# Designing a helical minibinder against an ABM domain protein

How does a small protein grip a surface that is oily in some places and charged in others? The target, an ABM domain-containing protein from Parvularculaceae, offers aromatic and aliphatic side chains interspersed with glutamates, arginines and loop backbone. A binder has to cover the greasy parts without stranding polar groups.

The target sequence: MKKTTALAIAVLIALAAAPCGRNEAQAAPAPTDAAHLIIVFHVSEDRLGDFLPIMTGVNEDMAGEEGFMNAVVYRDADDPLTFTLIEQWESRALHEAHYERIVEAGGWANILAMLTQAPVLRYNDKL

The starting binder, 76 residues long: SREEEELEEFNELAFLSYKILKAVMEENPGNPEVGEEMMEKFNEMQVEVLRGEMSIEEFKEKFEELLEEAEELLSQ

Co-folded model of the target and the binder:
């Protein structure tokens, strides 16, 4: 049995009720050691139907991952088989731990099997 | 099934290979850009196996070559 939760593992963490109602707190400045990833995928045409839900669900699916902050997905306006995923993590180490877990579970292989070439993945500094 | 079994065996091999490559990179932190390049090549090899363009035996041979390259370049 293969787990297809490679990009997303839903982990429920019970939270005490928040007393005061704003979300919290005003926006904090981005952590200075935050990791910013840019990942480019080239998807095979016959697997696009399997790939799209993974991209559109990425924030929900990764919401429980330790260190995950946010993801944005763009689809190339001129090439509907090219996608750019931008992720923000609290640190590079936390993203690397996440990556190792999805590789071990077979979820990374599942993604790679939908592609026509290796994805490009780079850690970046935000300017 | 047999196809399913081969994919699981490859996934186990790929994960072990990943851990070995990461250990080499961590022991040889000379140029971080080389580590990123080695990971790109490793993903490329995996895509080739999954597309049927490289056999698992070829993957093992090319991974040993990748490790030798990584150790040499990263130790500079």
């Amino acid at each position: 049995m293969k787990k297809t939760t490679a990009l997303a593992i839903a982990v429920l963490i019970a939270l005490a009720a928040a007393p005061c109602g704003r979300n919290e707190a005003q926006a904090a400045p981005a952590p200075t050691d935050a990791a910013h990833l840019i990942i480019v995928f080239h998807v095979s045409e016959d697997r696009l139907g399997d790939f799209l839900p993974i991209m559109t669900g990425v924030n929900e699916d990764m919401a429980g991952e330790e260190g995950f902050m946010n993801a944005v997905v763009y689809r190339d306006a001129d090439d509907p088989l090219t996608f750019t995923l931008i992720e923000q993590w609290e640190s590079r180490a936390l993203h690397e731990a996440h990556y190792e877990r999805i590789v071990e579970a077979g979820g990374w292989a599942n993604i790679l099997a939908m592609l026509t070439q290796a994805p490009v993945l780079r850690y970046n500094d935000k300017l | 099934s047999r196809e399913e079994e081969e994919l699981e065996e490859f996934n186990e091999l790929a994960f072990l290979s990943y851990k070995i490559l990461k250990a080499v990179m961590e022991e040889n932190p000379g140029n971080p850009e080389v580590g990123e390049e080695m990971m790109e090549k490793f993903n490329e090899m995996q895509v080739e196996v999954l597309r049927g363009e490289m056999s698992i035996e070829e993957f093992k041979e090319k991974f040993e070559e990748l490790l030798e390259e990584a150790e040499e370049l990263l130790s500079q």

Every structure and every change in binding described here is a model's prediction, with no measurement behind it.

The binder's first helix starts out against the target's Tyr99, Glu100 and Val103, while its second runs from Arg122 to Leu112. Each candidate is compared with the parent sequence, the best design up to that point. Substitutions always refer to the binder.

## Asn11Trp

Asn11Trp, in the first helix, scores far below the parent sequence. The asparagine only grazes the target around Val103 to Gly106 and Ala109, and with tryptophan the model cannot place the binder reliably. There may be too little room for so large a ring.

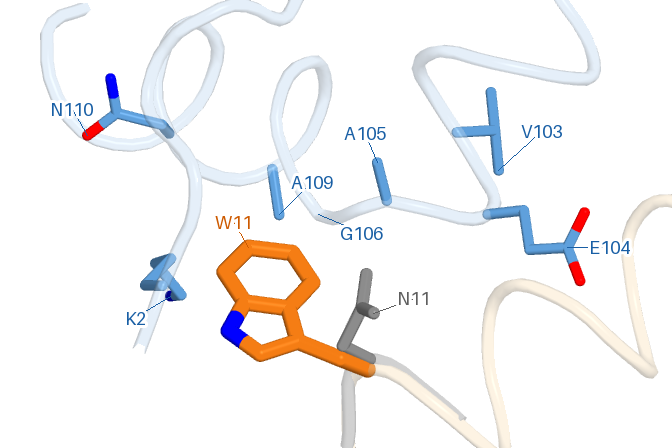
Asn11Trp overlaid on the parent's pose near target Val103, Glu104 and Gly106, with the old side chain gray, the new one orange and target residues blue. The close-ups each come from a single predicted structure, whose polar contacts are dashed; the discussion ignores those that don't recur across predictions.

## Tyr18Lys

With Tyr18Lys, computed binding goes down sharply. This first-helix tyrosine rests against the target's Tyr99, Glu100 and Val103, whereas the lysine version has no dependable docking. A flexible, charged chain is probably a poor replacement for a ring on this largely nonpolar patch.

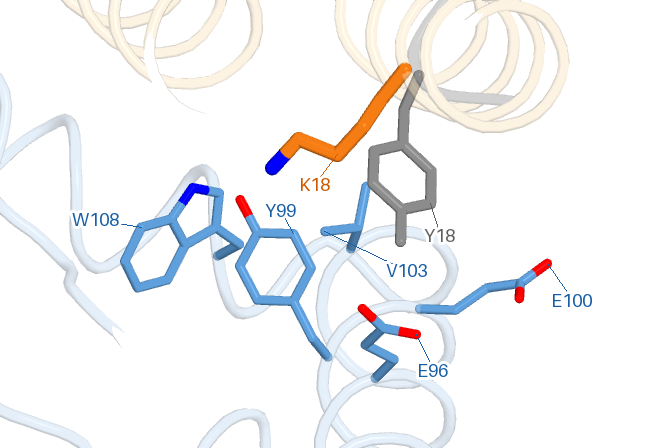
Tyr18Lys overlaid on the parent's pose, with target Tyr99, Glu100 and Val103.

## Lys22Phe + Glu36Tyr

Lys22Phe + Glu36Tyr is predicted to bind more tightly and becomes the parent sequence. Lys22, in the first helix, gives up a salt bridge to the target's Glu96, and phenylalanine instead lies against Glu96, Tyr99, Glu100 and Tyr123. In the second helix, Glu36 loses its salt bridges to target Arg92 and Arg122, while tyrosine leans on Arg122 and Tyr123 and hydrogen-bonds to the latter's backbone.

Burying surface may be worth more here than exposed ion pairs, but the binder also shifts, and neither substitution can take sole credit.

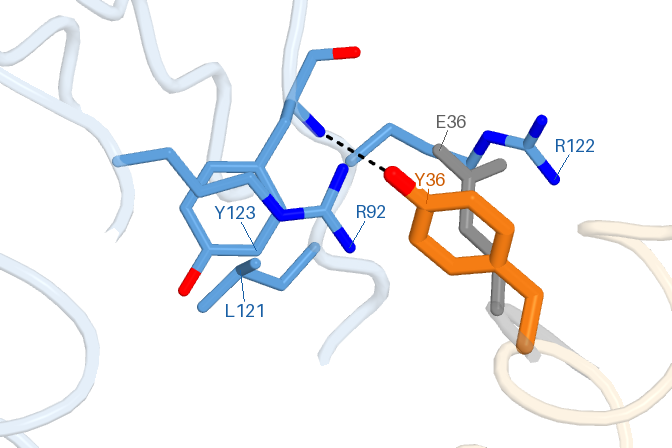
Glu36Tyr near target Arg92, Arg122 and Tyr123, with the earlier binder overlaid on this candidate's pose.

## Glu44Thr

Glu44Thr leaves computed binding about where it was, and the parent stays. The pose moves, but either side chain at this second-helix position merely brushes the target's Ala118, suggesting little is at stake.

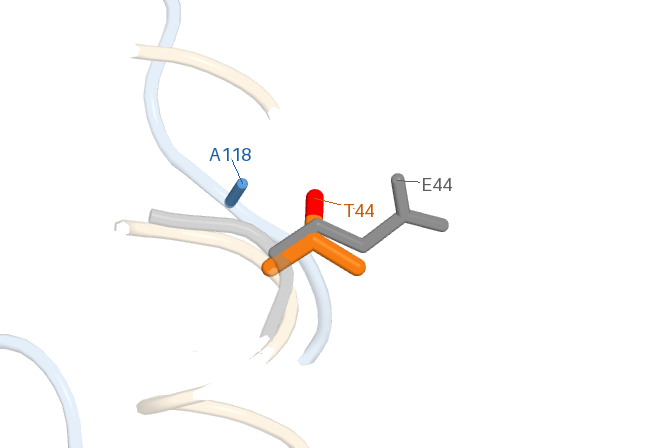
Glu44Thr beside target Ala118.

## Tyr36Leu

The Tyr36Leu candidate is far inferior by the score. No trustworthy complex emerges to replace the one in which tyrosine meets the target's Arg122 and Tyr123. Leucine has neither a flat ring to lay against arginine nor a hydroxyl to offer the backbone, which may contribute to the loss.

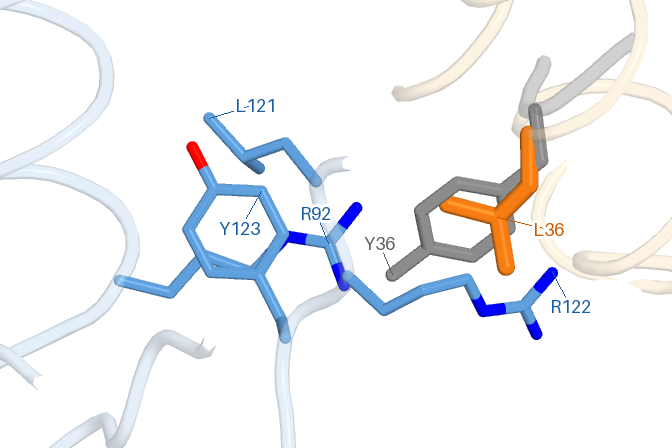
Tyr36Leu overlaid on the parent's pose, with target Arg122 and Tyr123.

## Leu16Ala + Leu50Ser

Leu16Ala + Leu50Ser scores level with the parent and is not kept. In the first helix, alanine loses leucine's contacts with target Ala8, Ile9 and Leu12. In the second, serine keeps Ala113 but lets go of Ala109 and Leu112. The binder resettles, and new contacts, including its Phe15 with target Val103, may compensate.

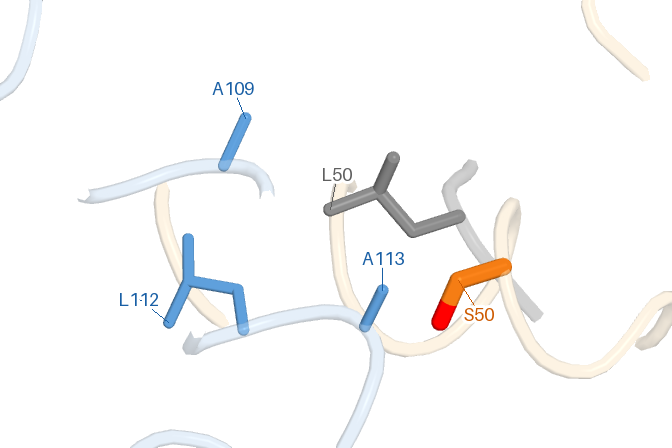
Leu50Ser with target Ala109, Leu112 and Ala113.

## Phe15Ala

Computed binding goes up with Phe15Ala, which is carried forward. In the parent, this first-helix ring sits against the target's Glu100 and Glu104. Alanine touches Val103 and Glu104, and the binder's Asn11 now settles against Glu104 too. A methyl group plausibly lets the helices fit together better than a bulky ring between two acids does.

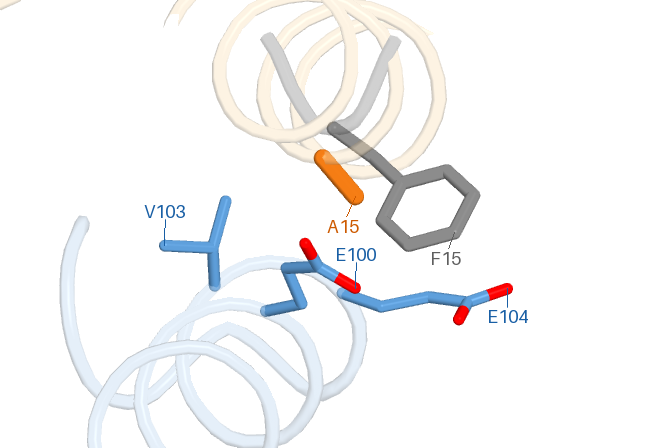
Phe15Ala with target Glu100, Val103 and Glu104.

## Ile20Ala + Tyr36Ile + Phe42Val + Arg51Asn

Ile20Ala + Tyr36Ile + Phe42Val + Arg51Asn is less likely to bind, by the model. Ala20, in the first helix, loses touch with target Ala8, Val11 and Leu12. In the second, Ile36 still meets Arg122 but lacks the hydrogen bond to Tyr123's backbone, and Asn51 drops arginine's bond to Thr116's backbone. Position 42 has no lasting target contact either way. The pose shifts, and blame cannot be divided among these changes.

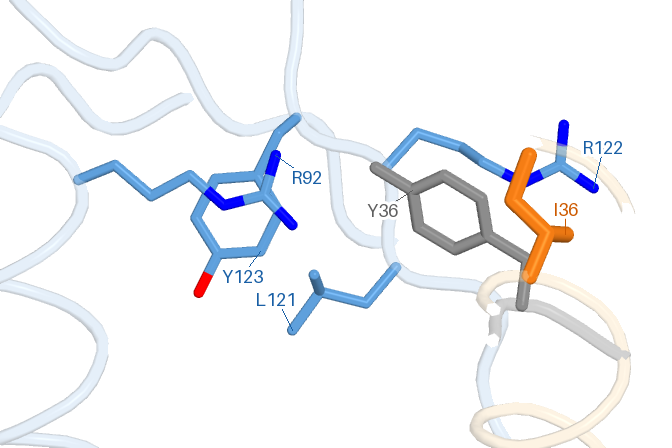
Tyr36Ile with target Arg122 and Tyr123.

## Glu44Gln

Glu44Gln makes no real difference to the score, so the parent stands. Glutamine keeps the contact with target Ala118 and adds a hydrogen bond to its backbone. The binder also shifts and loses contacts with target Ala8, Val11 and Leu12, possibly cancelling any benefit.

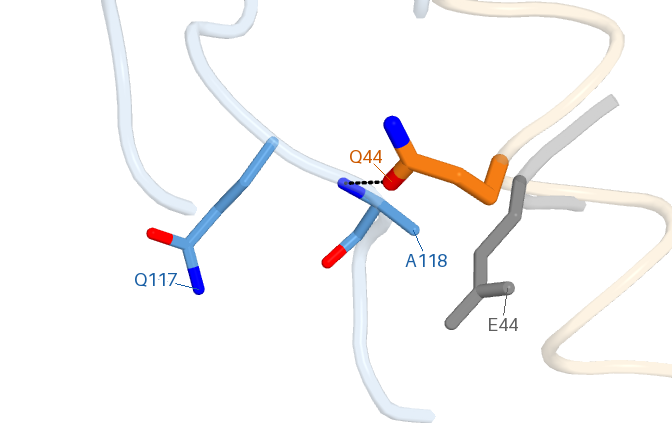
Glu44Gln with target Gln117 and Ala118.

## Ala15Glu

Ala15Glu is predicted to bind much more weakly. Where alanine nestles against the target's Val103 and Glu104, glutamate loses the valine and brings its negative charge close to Glu104. Repulsion in a tight space is a likely cause.

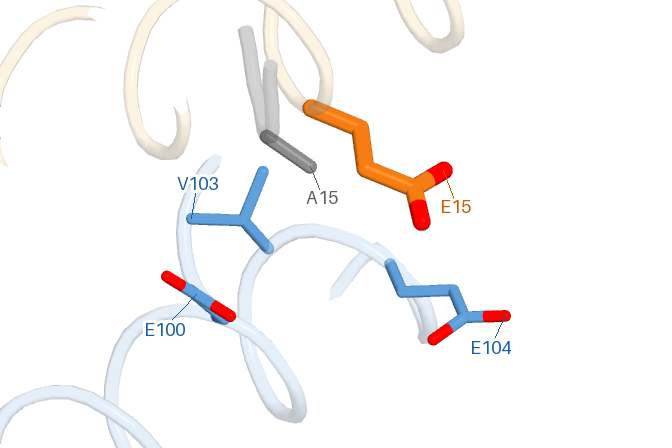
Ala15Glu with target Glu100, Val103 and Glu104.

## Val47Ile

Val47Ile, in the second helix, is superior by the score and joins the parent sequence. Valine contacts the target's Leu112, and isoleucine reaches Gln117 as well. The extra carbon appears to fill space between the target's helix and loop. Elsewhere, binder Met39 meets Leu121 and binder Asn43 hydrogen-bonds to Trp108.

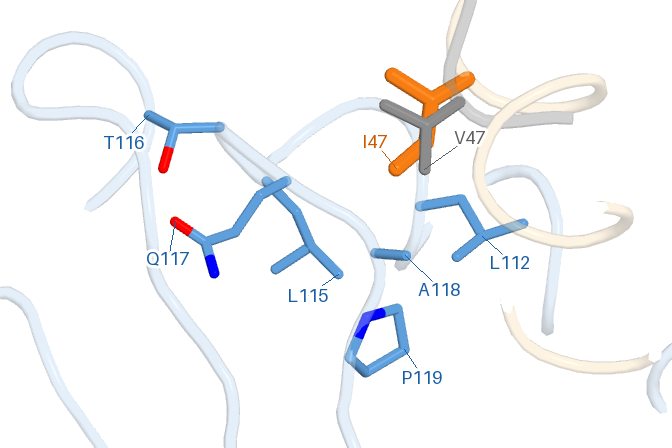
Val47Ile with target Leu112, Gln117 and Ala118.

## Tyr18Phe + Glu26Trp + Glu44Leu + Gln46Tyr

Tyr18Phe + Glu26Trp + Glu44Leu + Gln46Tyr scores below the parent. Phe18 keeps target Tyr99 and Val103 but loses tyrosine's contact and hydrogen bond with Trp108, and Leu44 only skims Ala118.

Trp26 newly reaches from the first helix to target Arg92 and Glu96. Tyr46, in the second, adds Val103, Trp108 and Ala109 to glutamine's contact with Leu112, while binder Ile47 slips off Gln117. The added contacts bring no net gain, and no single cause is evident.

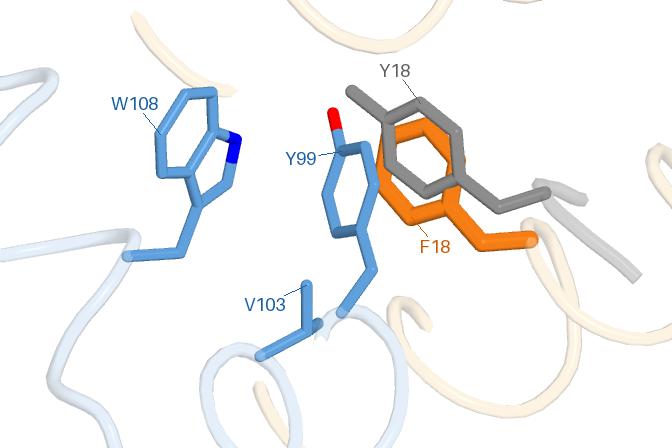
Tyr18Phe with target Tyr99, Val103 and Trp108.

## Tyr18Phe

On its own, Tyr18Phe is predicted to bind about as well as the parent, which is retained. The ring stays on target Tyr99 and Val103 while the link to Trp108 disappears. The hydroxyl therefore looks dispensable, and the previous candidate's decline probably involves its other substitutions.

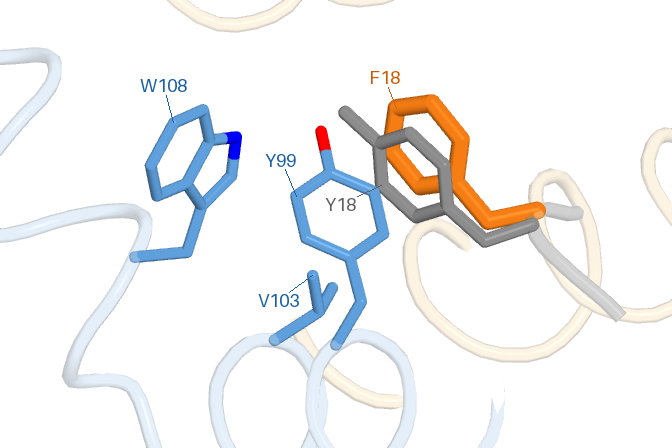
Tyr18Phe beside target Tyr99, Val103 and Trp108.

## Ala15Lys + Tyr18Asn + Phe22Glu + Tyr36Glu

For Ala15Lys + Tyr18Asn + Phe22Glu + Tyr36Glu, computed binding falls steeply. The model finds no convincing arrangement once the rings facing target Tyr99, Val103 and Tyr123 become polar side chains and the alanine beside Val103 becomes a long, charged one. Losing so much nonpolar contact at once is a plausible explanation.

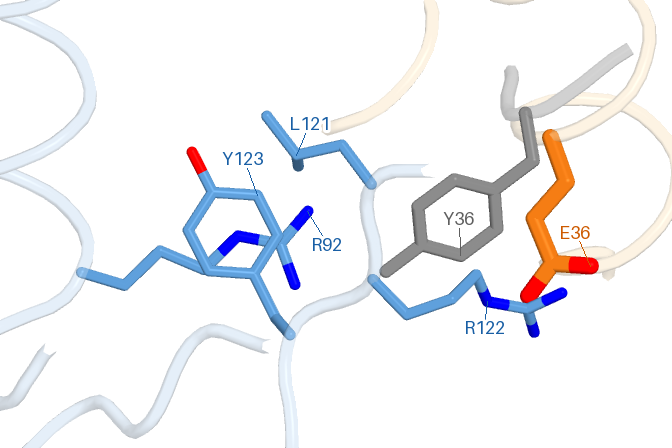
Tyr36Glu overlaid on the parent's pose, with target Arg92, Arg122 and Tyr123.

## Ala14Leu + Leu16Arg + Tyr18Trp + Phe22Tyr

Ala14Leu + Leu16Arg + Tyr18Trp + Phe22Tyr, all in the first helix, is inferior by the score. Leu14 grazes target Val103 just as alanine does, Arg16 loses Leu12, and Trp18 holds Tyr99 and Val103 but not Trp108. Tyr22 retains only Glu96 of phenylalanine's partners. The pose shifts and binder Ala15 leaves Val103, so the added bulk may collectively unseat the helix.

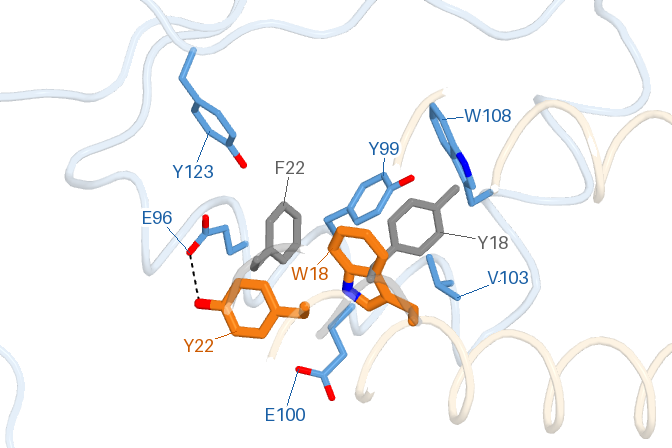
Phe22Tyr and Tyr18Trp with target Glu96, Tyr99, Val103, Trp108 and Tyr123.

## Glu44Gln

Glu44Gln, now alongside Ile47, scores about the same as the parent and is set aside. Glutamine trades glutamate's packing against target Ala118 for a hydrogen bond to its backbone, while binder Arg51 loses its bond to Thr116. The exchange seems to break even.

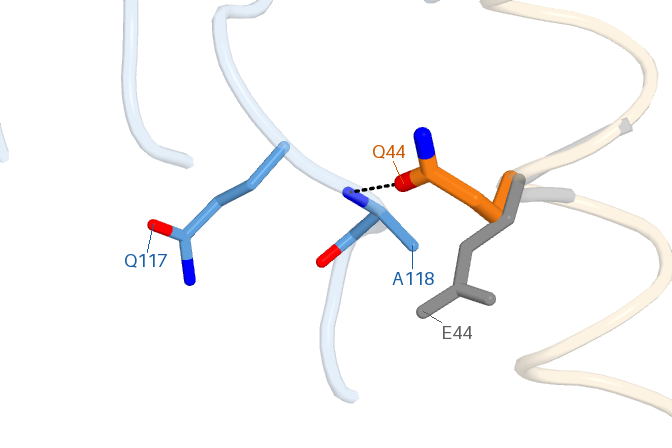
Glu44Gln beside target Gln117 and Ala118.

## Tyr18Phe + Met25Gln + Gln46Met + Glu64Tyr

Tyr18Phe + Met25Gln + Gln46Met + Glu64Tyr is more likely to bind, by the model, and takes over as parent. In the first helix, Gln25 hydrogen-bonds to target Arg92, which methionine hardly reaches. In the second, Met46 covers Trp108 as well as Leu112, and Asn43 gains a hydrogen bond to Tyr99. In the third, Tyr64 gives up glutamate's hydrogen bond to target Thr4 and only brushes it.

Phe18 again keeps Tyr99 and Val103 without Trp108. Since it is neutral alone, the gain probably involves the others, perhaps the polar partner for arginine or the flexible, oily cover for tryptophan.

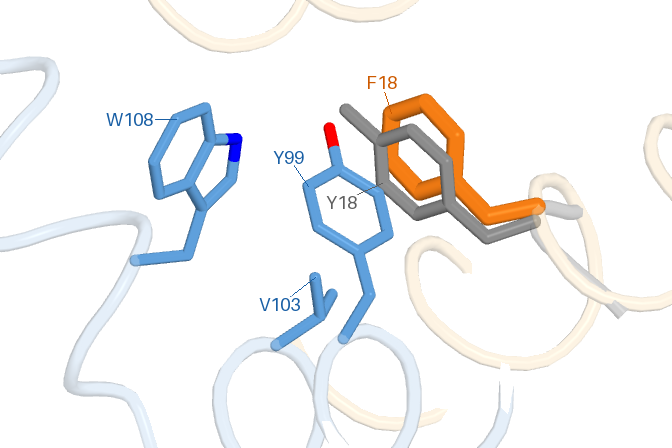
Tyr18Phe facing target Tyr99, Val103 and Trp108.

## Glu26Tyr + Arg51His

With Glu26Tyr + Arg51His, computed binding goes down. Tyr26 loses glutamate's contact with target Cys20. Arg51 hydrogen-bonds to the backbone of target Leu115 and Thr116, whereas the shorter histidine bonds to that of Ala113. The binder's Asn43 also loses its bond to Tyr99, and its Ile47 leaves Ala118. Either substitution could be responsible.

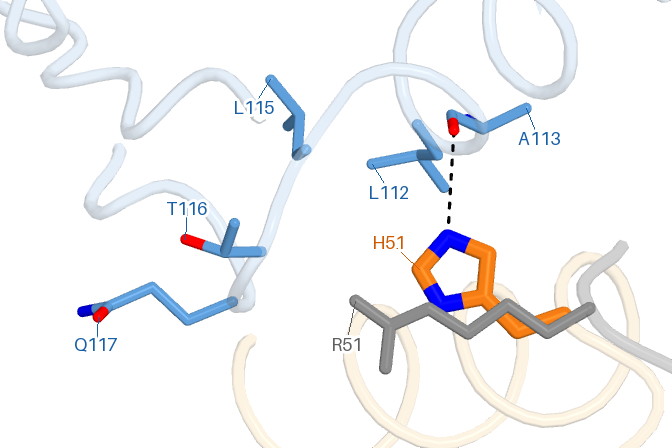
Arg51His with target Ala113, Leu115 and Thr116.

## What this target wants

The best design carries Phe15Ala + Tyr18Phe + Lys22Phe + Met25Gln + Glu36Tyr + Gln46Met + Val47Ile + Glu64Tyr. It scores far above the start, with a confidently predicted interface.

Its sequence: SREEEELEEFNELAALSFKILFAVQEENPGNPEVGYEMMEKFNEMMIEVLRGEMSIEEFKEKFYELLEEAEELLSQ

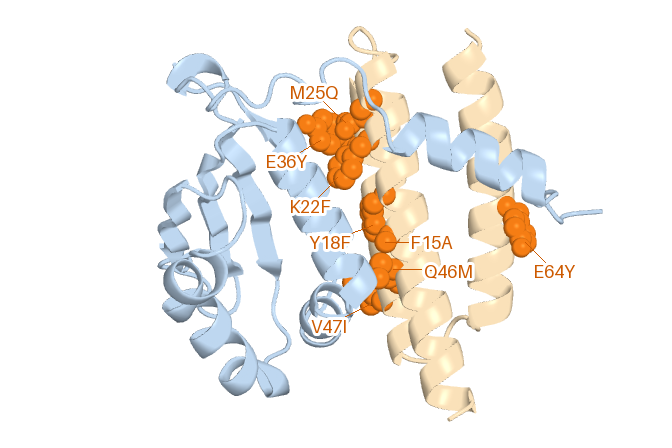
The final complex, with the target pale blue, the binder pale orange and side chains that differ from the start as orange spheres.

On the binder's first helix, the predictions favor a small alanine at 15 against the target's Val103, and tyrosine or phenylalanine at 18 against Tyr99 and Val103. Phenylalanine at 22, reaching Tyr99 and Tyr123, is favored in combination with tyrosine at 36.

On the second helix, they favor that tyrosine against the target's Arg122 and the Tyr123 backbone, and isoleucine at 47 between Leu112 and Gln117. Binder Met46 on target Trp108, Gln25 at Arg92 and Arg51 at the loop backbone all fit the modelled interface, though none is tested alone. Position 44 accepts glutamate, glutamine or threonine about equally.

The predictions argue against tryptophan at 11, bulk or negative charge at 15, lysine at 18 and leucine at 36. Overall they favor well-fitted rings and nonpolar side chains on the target's oily patches, with polar partners around the rim.